Biochemist: The target is an RloB family protein from Methylobacterium, and the site is a mostly helical surface with neighbouring loops.

Target sequence: MRQPTNGFGKSLKPRISGKKRSKSRVIAVAYDGERTEDRYFKGWKIQIGTAATEIRPYYVKSGGNVLQAVEKCVQWLEREGPFEEIYCVCDTDDTTAENLRKAMALAASKNINLCLSTRSFEVWIALHWDGMSSAPVSSEDDAIALVAKNYKAYNKKCKEVEFNVLFQRTDIACRNAEALIKRNLPNPATDVHKLVRKLLNIYNKIKNNSKVKKK

Starting nanobody: QVQLQESGGGLVQAGGSLRLSCAVSGSTFNIAIVGWYRQAPGKQREFVASITSEGDTYYRDSVKGRFTISRDNAKNTVYLQMNSLKPEDTAVYYCNAMAIIYGGYVYLTEYWGQGTQVTVSS

This is the structural model for those sequences.
């Protein structure tokens, strides 16, 4: 049920309050990346604001293991939930096949949407410029080179891209991610676009409402 | 191609038991997780239970202790034993399978059965 279809029930909180929310719905986004992911999703929080939907970013320290990231996401959900929707954004890194299967099953059992990039989030970042070669991303240096090809300031000492640069290219990145999936490669791969397409749609609704009200 | 065929649904009185079966056929080599979801009228589909190819099991909190998921690898069949059934367990139950391709780093395909009705009367 990781597909974008069939009314997965992920927006409903299975152990949850019957209470109505007093203002906006919350989309919770956990990630295992202190710099790049944190800046990116905090940028989306600012971009969307809090009127209809609030983005709640949360950095988890997982040690580069998808299962540990999902376990910490479950702890966060239990402590701070319920949320309307919750996403866990992870690099696959050195996660074993067994631990990946456990992470997927655990996330599904808690209605957590797992978004993966193989081997790292830099795959998602790089898709903001163009599609990818079929060469696998095997190391941090490979991941850095992938982004630096089109964003020369990106290097080992400064793994940062300005949010506004990424925001302006969001539609291109989503289309490139959809095309990449069709190539059916285990590496590089990302399905982060499933979350980010939703964020873009929310933003566009807000922008359209603002244009109507100004007129 | 993977096909999922559910069976074992029906009408049962509260407190009763049913066993659902999900026969998995086709290209099953890379099936990593098989599980059950349910959908009551007017509600969204919700997770019930799953089992990994390694045998790890997961349950929705409201069914823990009442439902047991298991797997018969020789028959490529996953079972959901549902005991102490309650009217709130009434739903269409769907089997789901997730396949992992290329060494376990990316799953690419989910498969769904057509569903089997479970009705629990008071």
């Amino acid at each position: 049920m990781r597909q974008p279809t069939n009314g997965f029930g992920k927006s409903l909180k299975p152990r949850i309050s019957g209470k109505k929310r007093s203002k906006s719905r919350v989309i919770a986004v956990a990630y295992d990346g202190e710099r790049t992911e944190d800046r990116y999703f905090k940028g989306w929080k600012i971009q969307i604001g809090t009127a209809a939907t609030e983005i709640r970013p949360y950095y988890v320290k997982s040690g580069g293991n998808v299962l540990q990231a999902v376990e910490k996401c479950v702890q966060w959900l239990e402590r701070e939930g319920p949320f309307e929707e919750i996403y866990c954004v992870c690099d696959t890194d050195d996660t074993t096949a067994e631990n990946l299967r456990k992470a997927m099953a655990l996330a599904a059992s808690k209605n957590i949407n797992l978004c993966l990039s193989t081997r790292s989030f830099e795959v998602w970042i790089a898709l903001h410029w163009d599609g990818m070669s079929s060469a696998p991303v095997s190391s941090e240096d490979d991941a850095i080179a992938l982004v630096a090809k089109n964003y020369k300031a990106y290097n080992k000492k400064c793994k940062e891209v300005e949010f506004n640069v990424l925001f302006q290219r969001t539609d291109i990145a989503c289309r490139n991610a959809e095309a990449l999936i069709k190539r059916n490669l285990p590496n590089p791969a990302t399905d982060v676009h499933k979350l980010v397409r939703k964020l873009l749609n929310i933003y566009n609704k807000i922008k359209n409402n603002s244009k109507v009200k100004k007129k | 191609q993977v096909q999922l065929q559910e069976s074992g649904g029906g009408l049962v009185q509260a407190g009763g038991s049913l066993r659902l079966s999900c026969a998995v056929s086709g290209s099953t080599f890379n099936i990593a997780i098989v599980g059950w979801y349910r959908q009551a009228p007017g509600k969204q589909r919700e997770f019930v239970a799953s089992i990994t190819s390694e045998g790890d099991t997961y349950y929705r909190d409201s069914v823990k202790g009442r439902f047991t998921i298991s797997r018969d690898n020789a028959k490529n069949t996953v079972y959901l034993q549902m005991n102490s059934l309650k009217p709130e367990d009434t739903a269409v139950y769907y089997c789901n399978a997730m396949a992992i391709i290329y060494g376990g780093y990316v799953y690419l395909t989910e498969y769904w059965g057509q569903g089997t009705q479970v009705t629990v009367s008071s």

Structural biologist: Every structure and binding outcome here is computed, not measured. Swaps are always in the nanobody, and each mutant is compared with the template, the best design so far.

Biochemist: E54 in CDR2 lies against target E98 and forms a salt bridge with R101. Which direction does binding move with E54R?

Structural biologist: Sharply downward, in the prediction. No reliable pose emerges, probably because arginine turns an attraction to target R101 into repulsion.

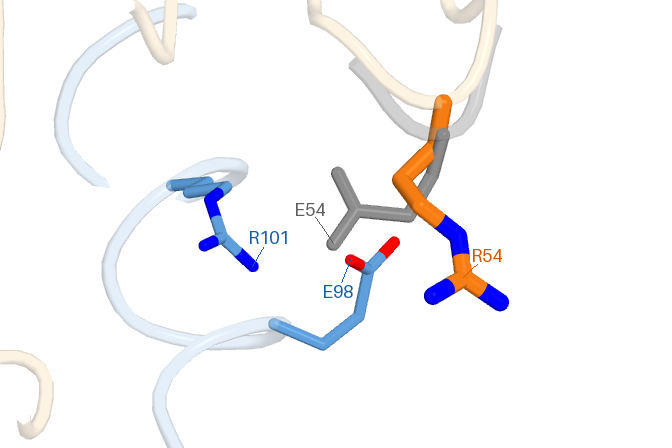
E54R by target E98 and R101, with the old side chain gray, the new one orange and target residues blue. The close-ups each come from a single predicted structure, whose polar contacts are dashed; the text follows the consensus of the predictions, so the two can differ.

Biochemist: I33 in CDR1 contacts target M104 and A105, while D56 in CDR2 sits near the like-charged target E98. Is the I33S, D56S mutant stronger or weaker than the template?

Structural biologist: Much weaker, as modelled, with no settled placement. Losing isoleucine's hydrophobic contact may outweigh any relief of repulsion, but the swaps can't be separated.

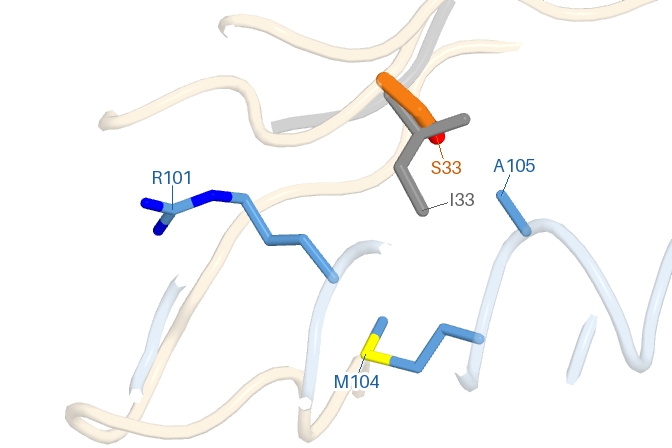
I33S laid onto the template's pose, by target R101, M104 and A105.

Biochemist: Y58 in CDR2 rests on target A105 and L106. Where does Y58L belong: stronger binder, weaker binder or no change?

Structural biologist: A far weaker predicted binder, without a dependable pose. Leucine may not reproduce the flat ring's fit against the helix.

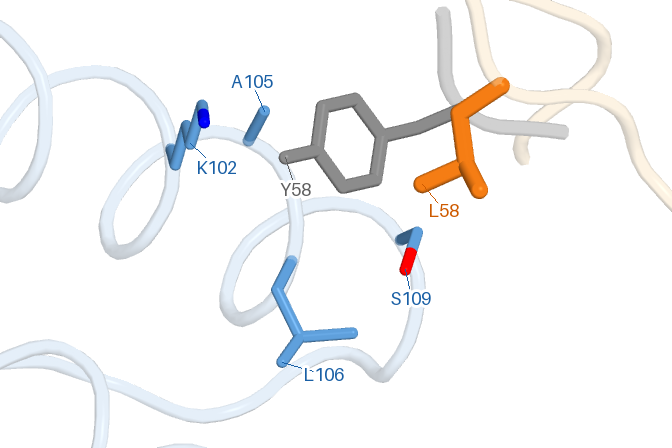
Y58L by target K102, A105, L106 and S109.

Biochemist: In CDR3, I101 grazes target P186 and E110 has no steady partner. Which way does binding go with I101Y plus E110D?

Structural biologist: Predicted binding falls, and the placement becomes uncertain. Such sparse original contacts don't explain why.

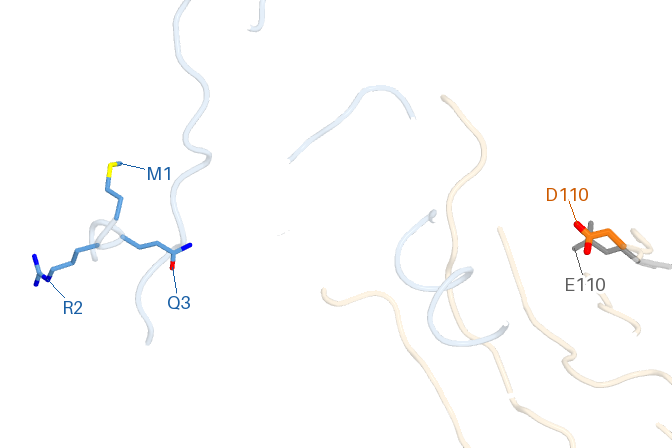
E110D with target M1, R2 and Q3.

Biochemist: T52 in CDR2 brushes target R101 and A105; Y105 in CDR3 brushes target T92, L100, T118 and P186. Is T52D with Y105S stronger or weaker?

Structural biologist: Far weaker by prediction, with no trustworthy pose. The added charge, the lost ring or both could be responsible.

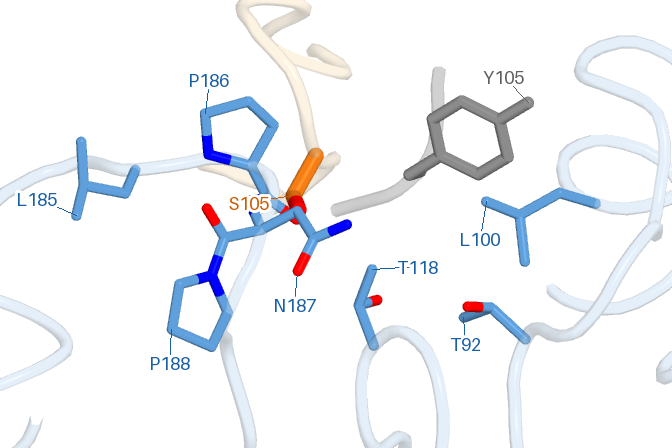
Y105S laid onto the template's pose, near target T92, L100, T118 and P186.

Biochemist: L108 in CDR3 only just reaches target N184. Would you file L108I under stronger, weaker or unchanged?

Structural biologist: Stronger, as computed, so it becomes the template. The isoleucine meets target M104; branching nearer the backbone probably suits that hydrophobic surface.

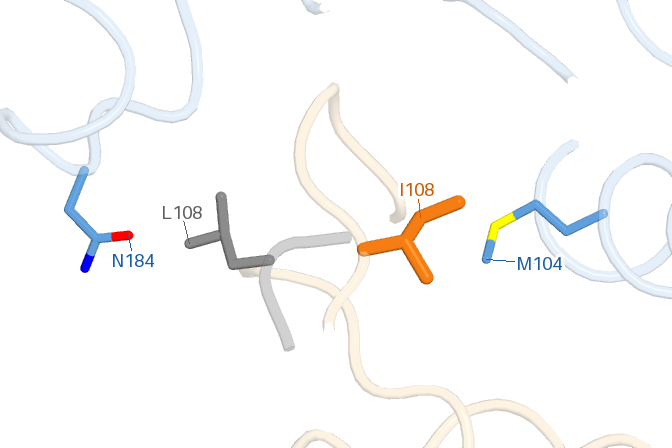
L108I by target M104 and N184.

Biochemist: Back to binder E54, against target E98 and paired with R101. Where does E54W take binding?

Structural biologist: Steeply downward in the model. The nanobody adopts a different pose, with tryptophan on target T118, R119 and N187. Losing the salt bridge likely destabilizes the original arrangement.

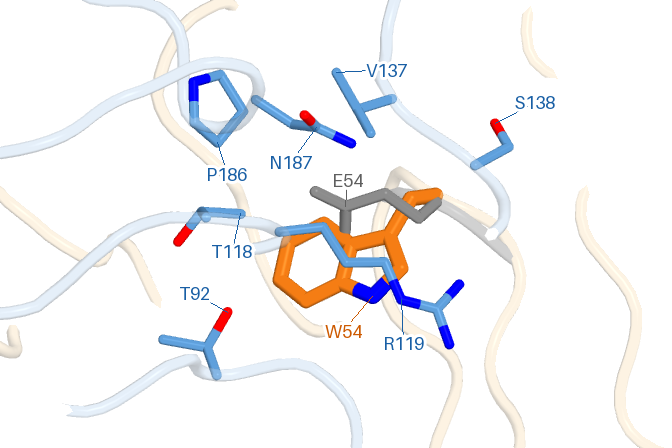
E54W with the old binder laid onto the new pose, near target T118, R119 and N187.

Biochemist: V106 in CDR3 now contacts target L116, S117, A189, T190 and D191. Does V106L bind more strongly or more weakly than the template?

Structural biologist: More strongly, the prediction says, and it joins L108I in the template. Leucine keeps target L116, A189 and T190. Its longer side chain may fit their nonpolar surfaces more snugly.

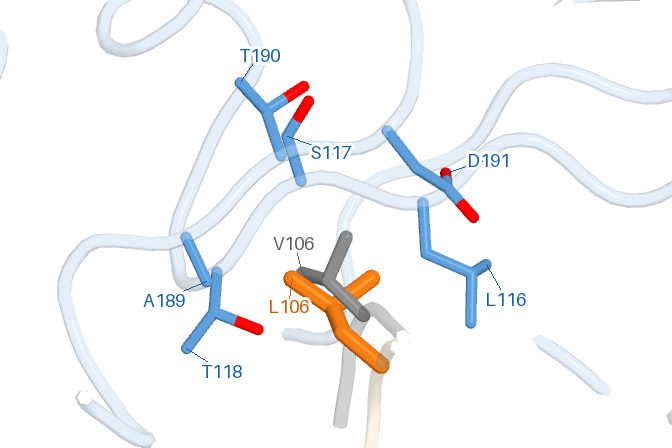
V106L by target L116, S117, A189, T190 and D191.

Biochemist: A32 in CDR1 lies against target R101. Which bin for A32E: stronger, weaker or no change?

Structural biologist: Weaker, as predicted. Glutamate does form a salt bridge with target R101, but the pose shifts. Binder F47, T52 and Y58 gain contacts with target A108, R101 and S109 respectively, while binder E54 leaves target E98, and binder D56 leaves target E98 and K102. The rearrangement seems to cost more than the bridge returns.

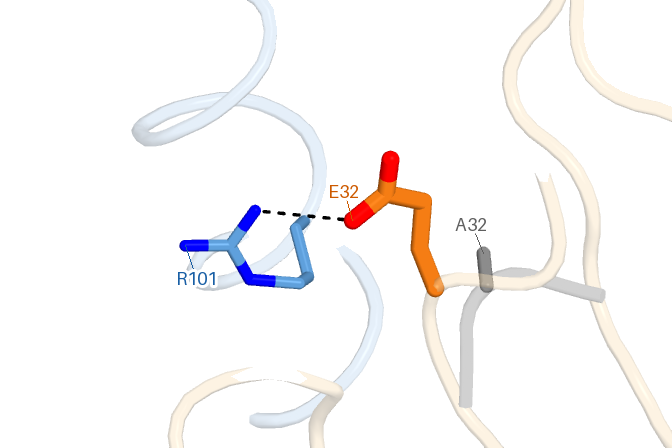
A32E by target R101.

Biochemist: Binder Y58 still covers target A105 and L106. Which direction does binding move with Y58W?

Structural biologist: Far downward in the prediction, with no convincing pose. Both smaller leucine and larger tryptophan fare badly, suggesting that tyrosine's particular shape, or its hydroxyl, matters.

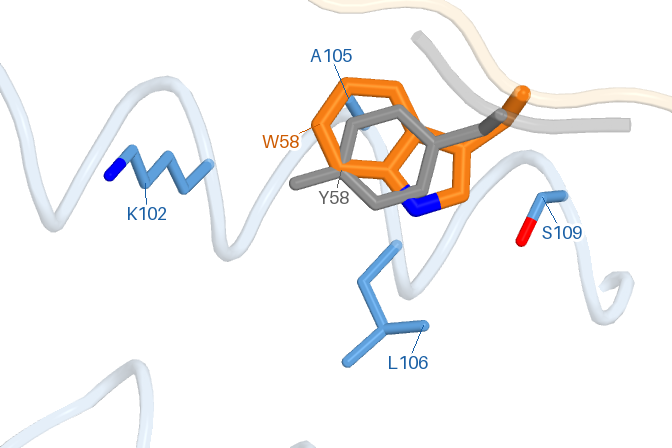
Y58W by target K102, A105, L106 and S109.

Biochemist: Binder Y105 now leans on target T92 and L100. Is the Y105V mutant stronger or weaker?

Structural biologist: Neither; it is modelled about on par, so the template keeps tyrosine. Valine touches target L100 and M104, perhaps trading one modest contact for another.

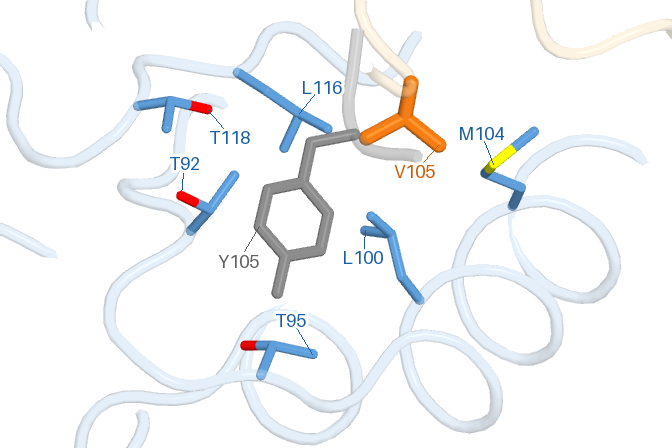
Y105V near target T92, L100 and M104.

Biochemist: Y102 in CDR3 contacts target N184. How does Y102H sort: stronger, weaker or no change?

Structural biologist: Essentially no predicted change, and it isn't kept. Histidine only skims target N184 and P186, suggesting that the tyrosine's contact contributes little.

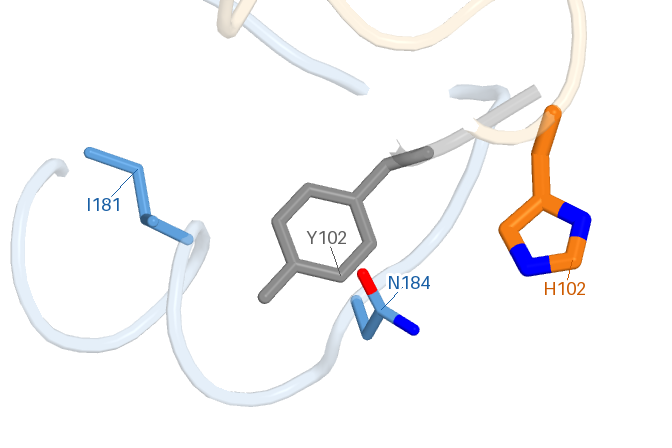
Y102H by target I181 and N184.

Biochemist: Binder E54 touches target E98 and pairs with R101; binder Y105 touches target T92 and L100. Which way with E54N plus Y105F?

Structural biologist: Computed binding drops sharply, and no clear pose remains. I suspect the lost charge, although phenylalanine's effect isn't isolated.

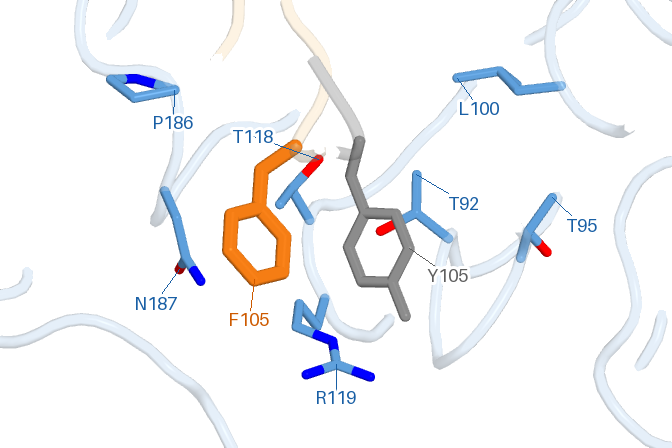
Y105F near target T92, L100 and T118.

Biochemist: And E54S alone, at that same contact with target E98 and R101: stronger or weaker?

Structural biologist: Much weaker in the model, again with uncertain placement. Arginine, tryptophan, asparagine and serine differ widely, but none can form the salt bridge, which is the likely common cause.

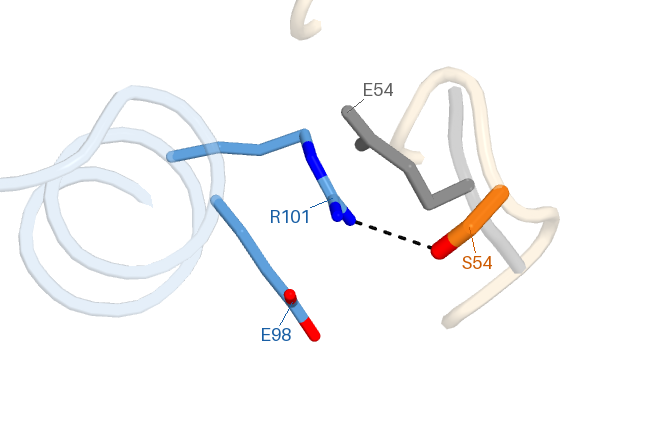
E54S by target E98 and R101.

Biochemist: Binder T52 lightly touches target R101 and A105, and binder Y102 rests on target N184. Is T52I with Y102L stronger, weaker or unchanged?

Structural biologist: A stronger predicted binder, and both swaps are kept. Isoleucine lies against target K102, while leucine has no steady partner. Binder D56 loses its packing against target K102 and its proximity to E98, whose like charge now sits near binder E54. Isoleucine may suit the hydrocarbon stretch of the lysine, but neither swap can be credited alone.

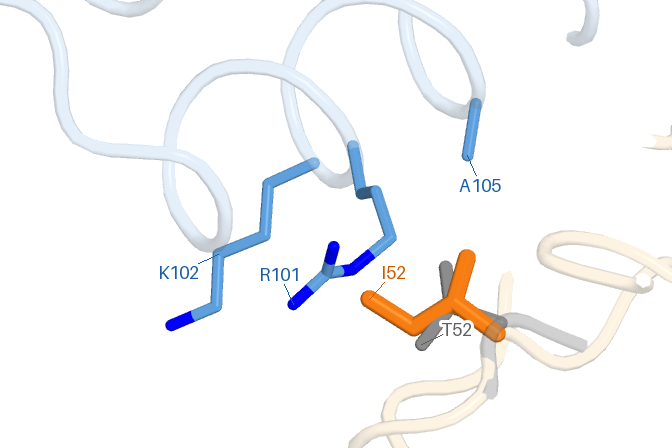
T52I by target R101, K102 and A105.

Biochemist: Which design comes out best overall?

Structural biologist: The one carrying T52I, Y102L, V106L and L108I. It is predicted to bind far better than the starting nanobody, with a confidently modelled interface.

Final sequence: QVQLQESGGGLVQAGGSLRLSCAVSGSTFNIAIVGWYRQAPGKQREFVASIISEGDTYYRDSVKGRFTISRDNAKNTVYLQMNSLKPEDTAVYYCNAMAIILGGYLYITEYWGQGTQVTVSS

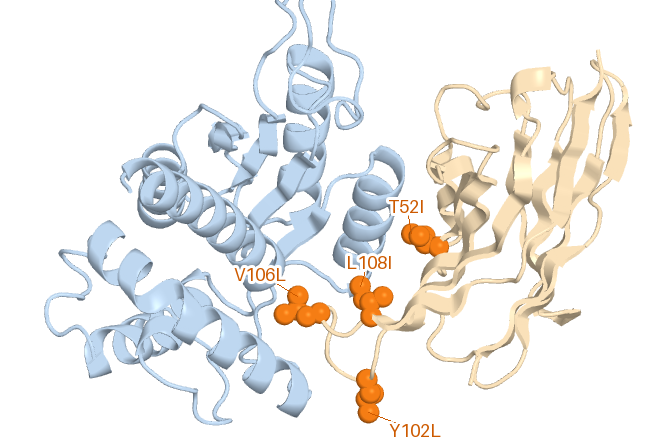
The final complex, with the target pale blue, the binder pale orange and side chains that differ from the start as orange spheres.

Biochemist: So what does this target want from a binder?

Structural biologist: The predictions favor glutamate at binder position 54 to pair with target R101, and tyrosine at 58 over target A105 and L106. They also favor aliphatic side chains: isoleucine at binder 108 and probably 33 against target M104, and leucine at binder 106 against target L116, A189 and T190. Isoleucine at binder 52 is supported only alongside Y102L.

The final model also has salt bridges from binder D56 and D61 to target K102 and K110, hydrogen bonds from binder S53 and Y107 to target R101 and the L185 backbone, and framework F47 against target A108 and S109, though no mutant isolates their worth. Binder positions 102 and 105 tolerate some variation.

The predictions argue against removing the charge at binder 54, replacing the tyrosine at 58, or adding a salt bridge, as at 32, that shifts the rest of the interface.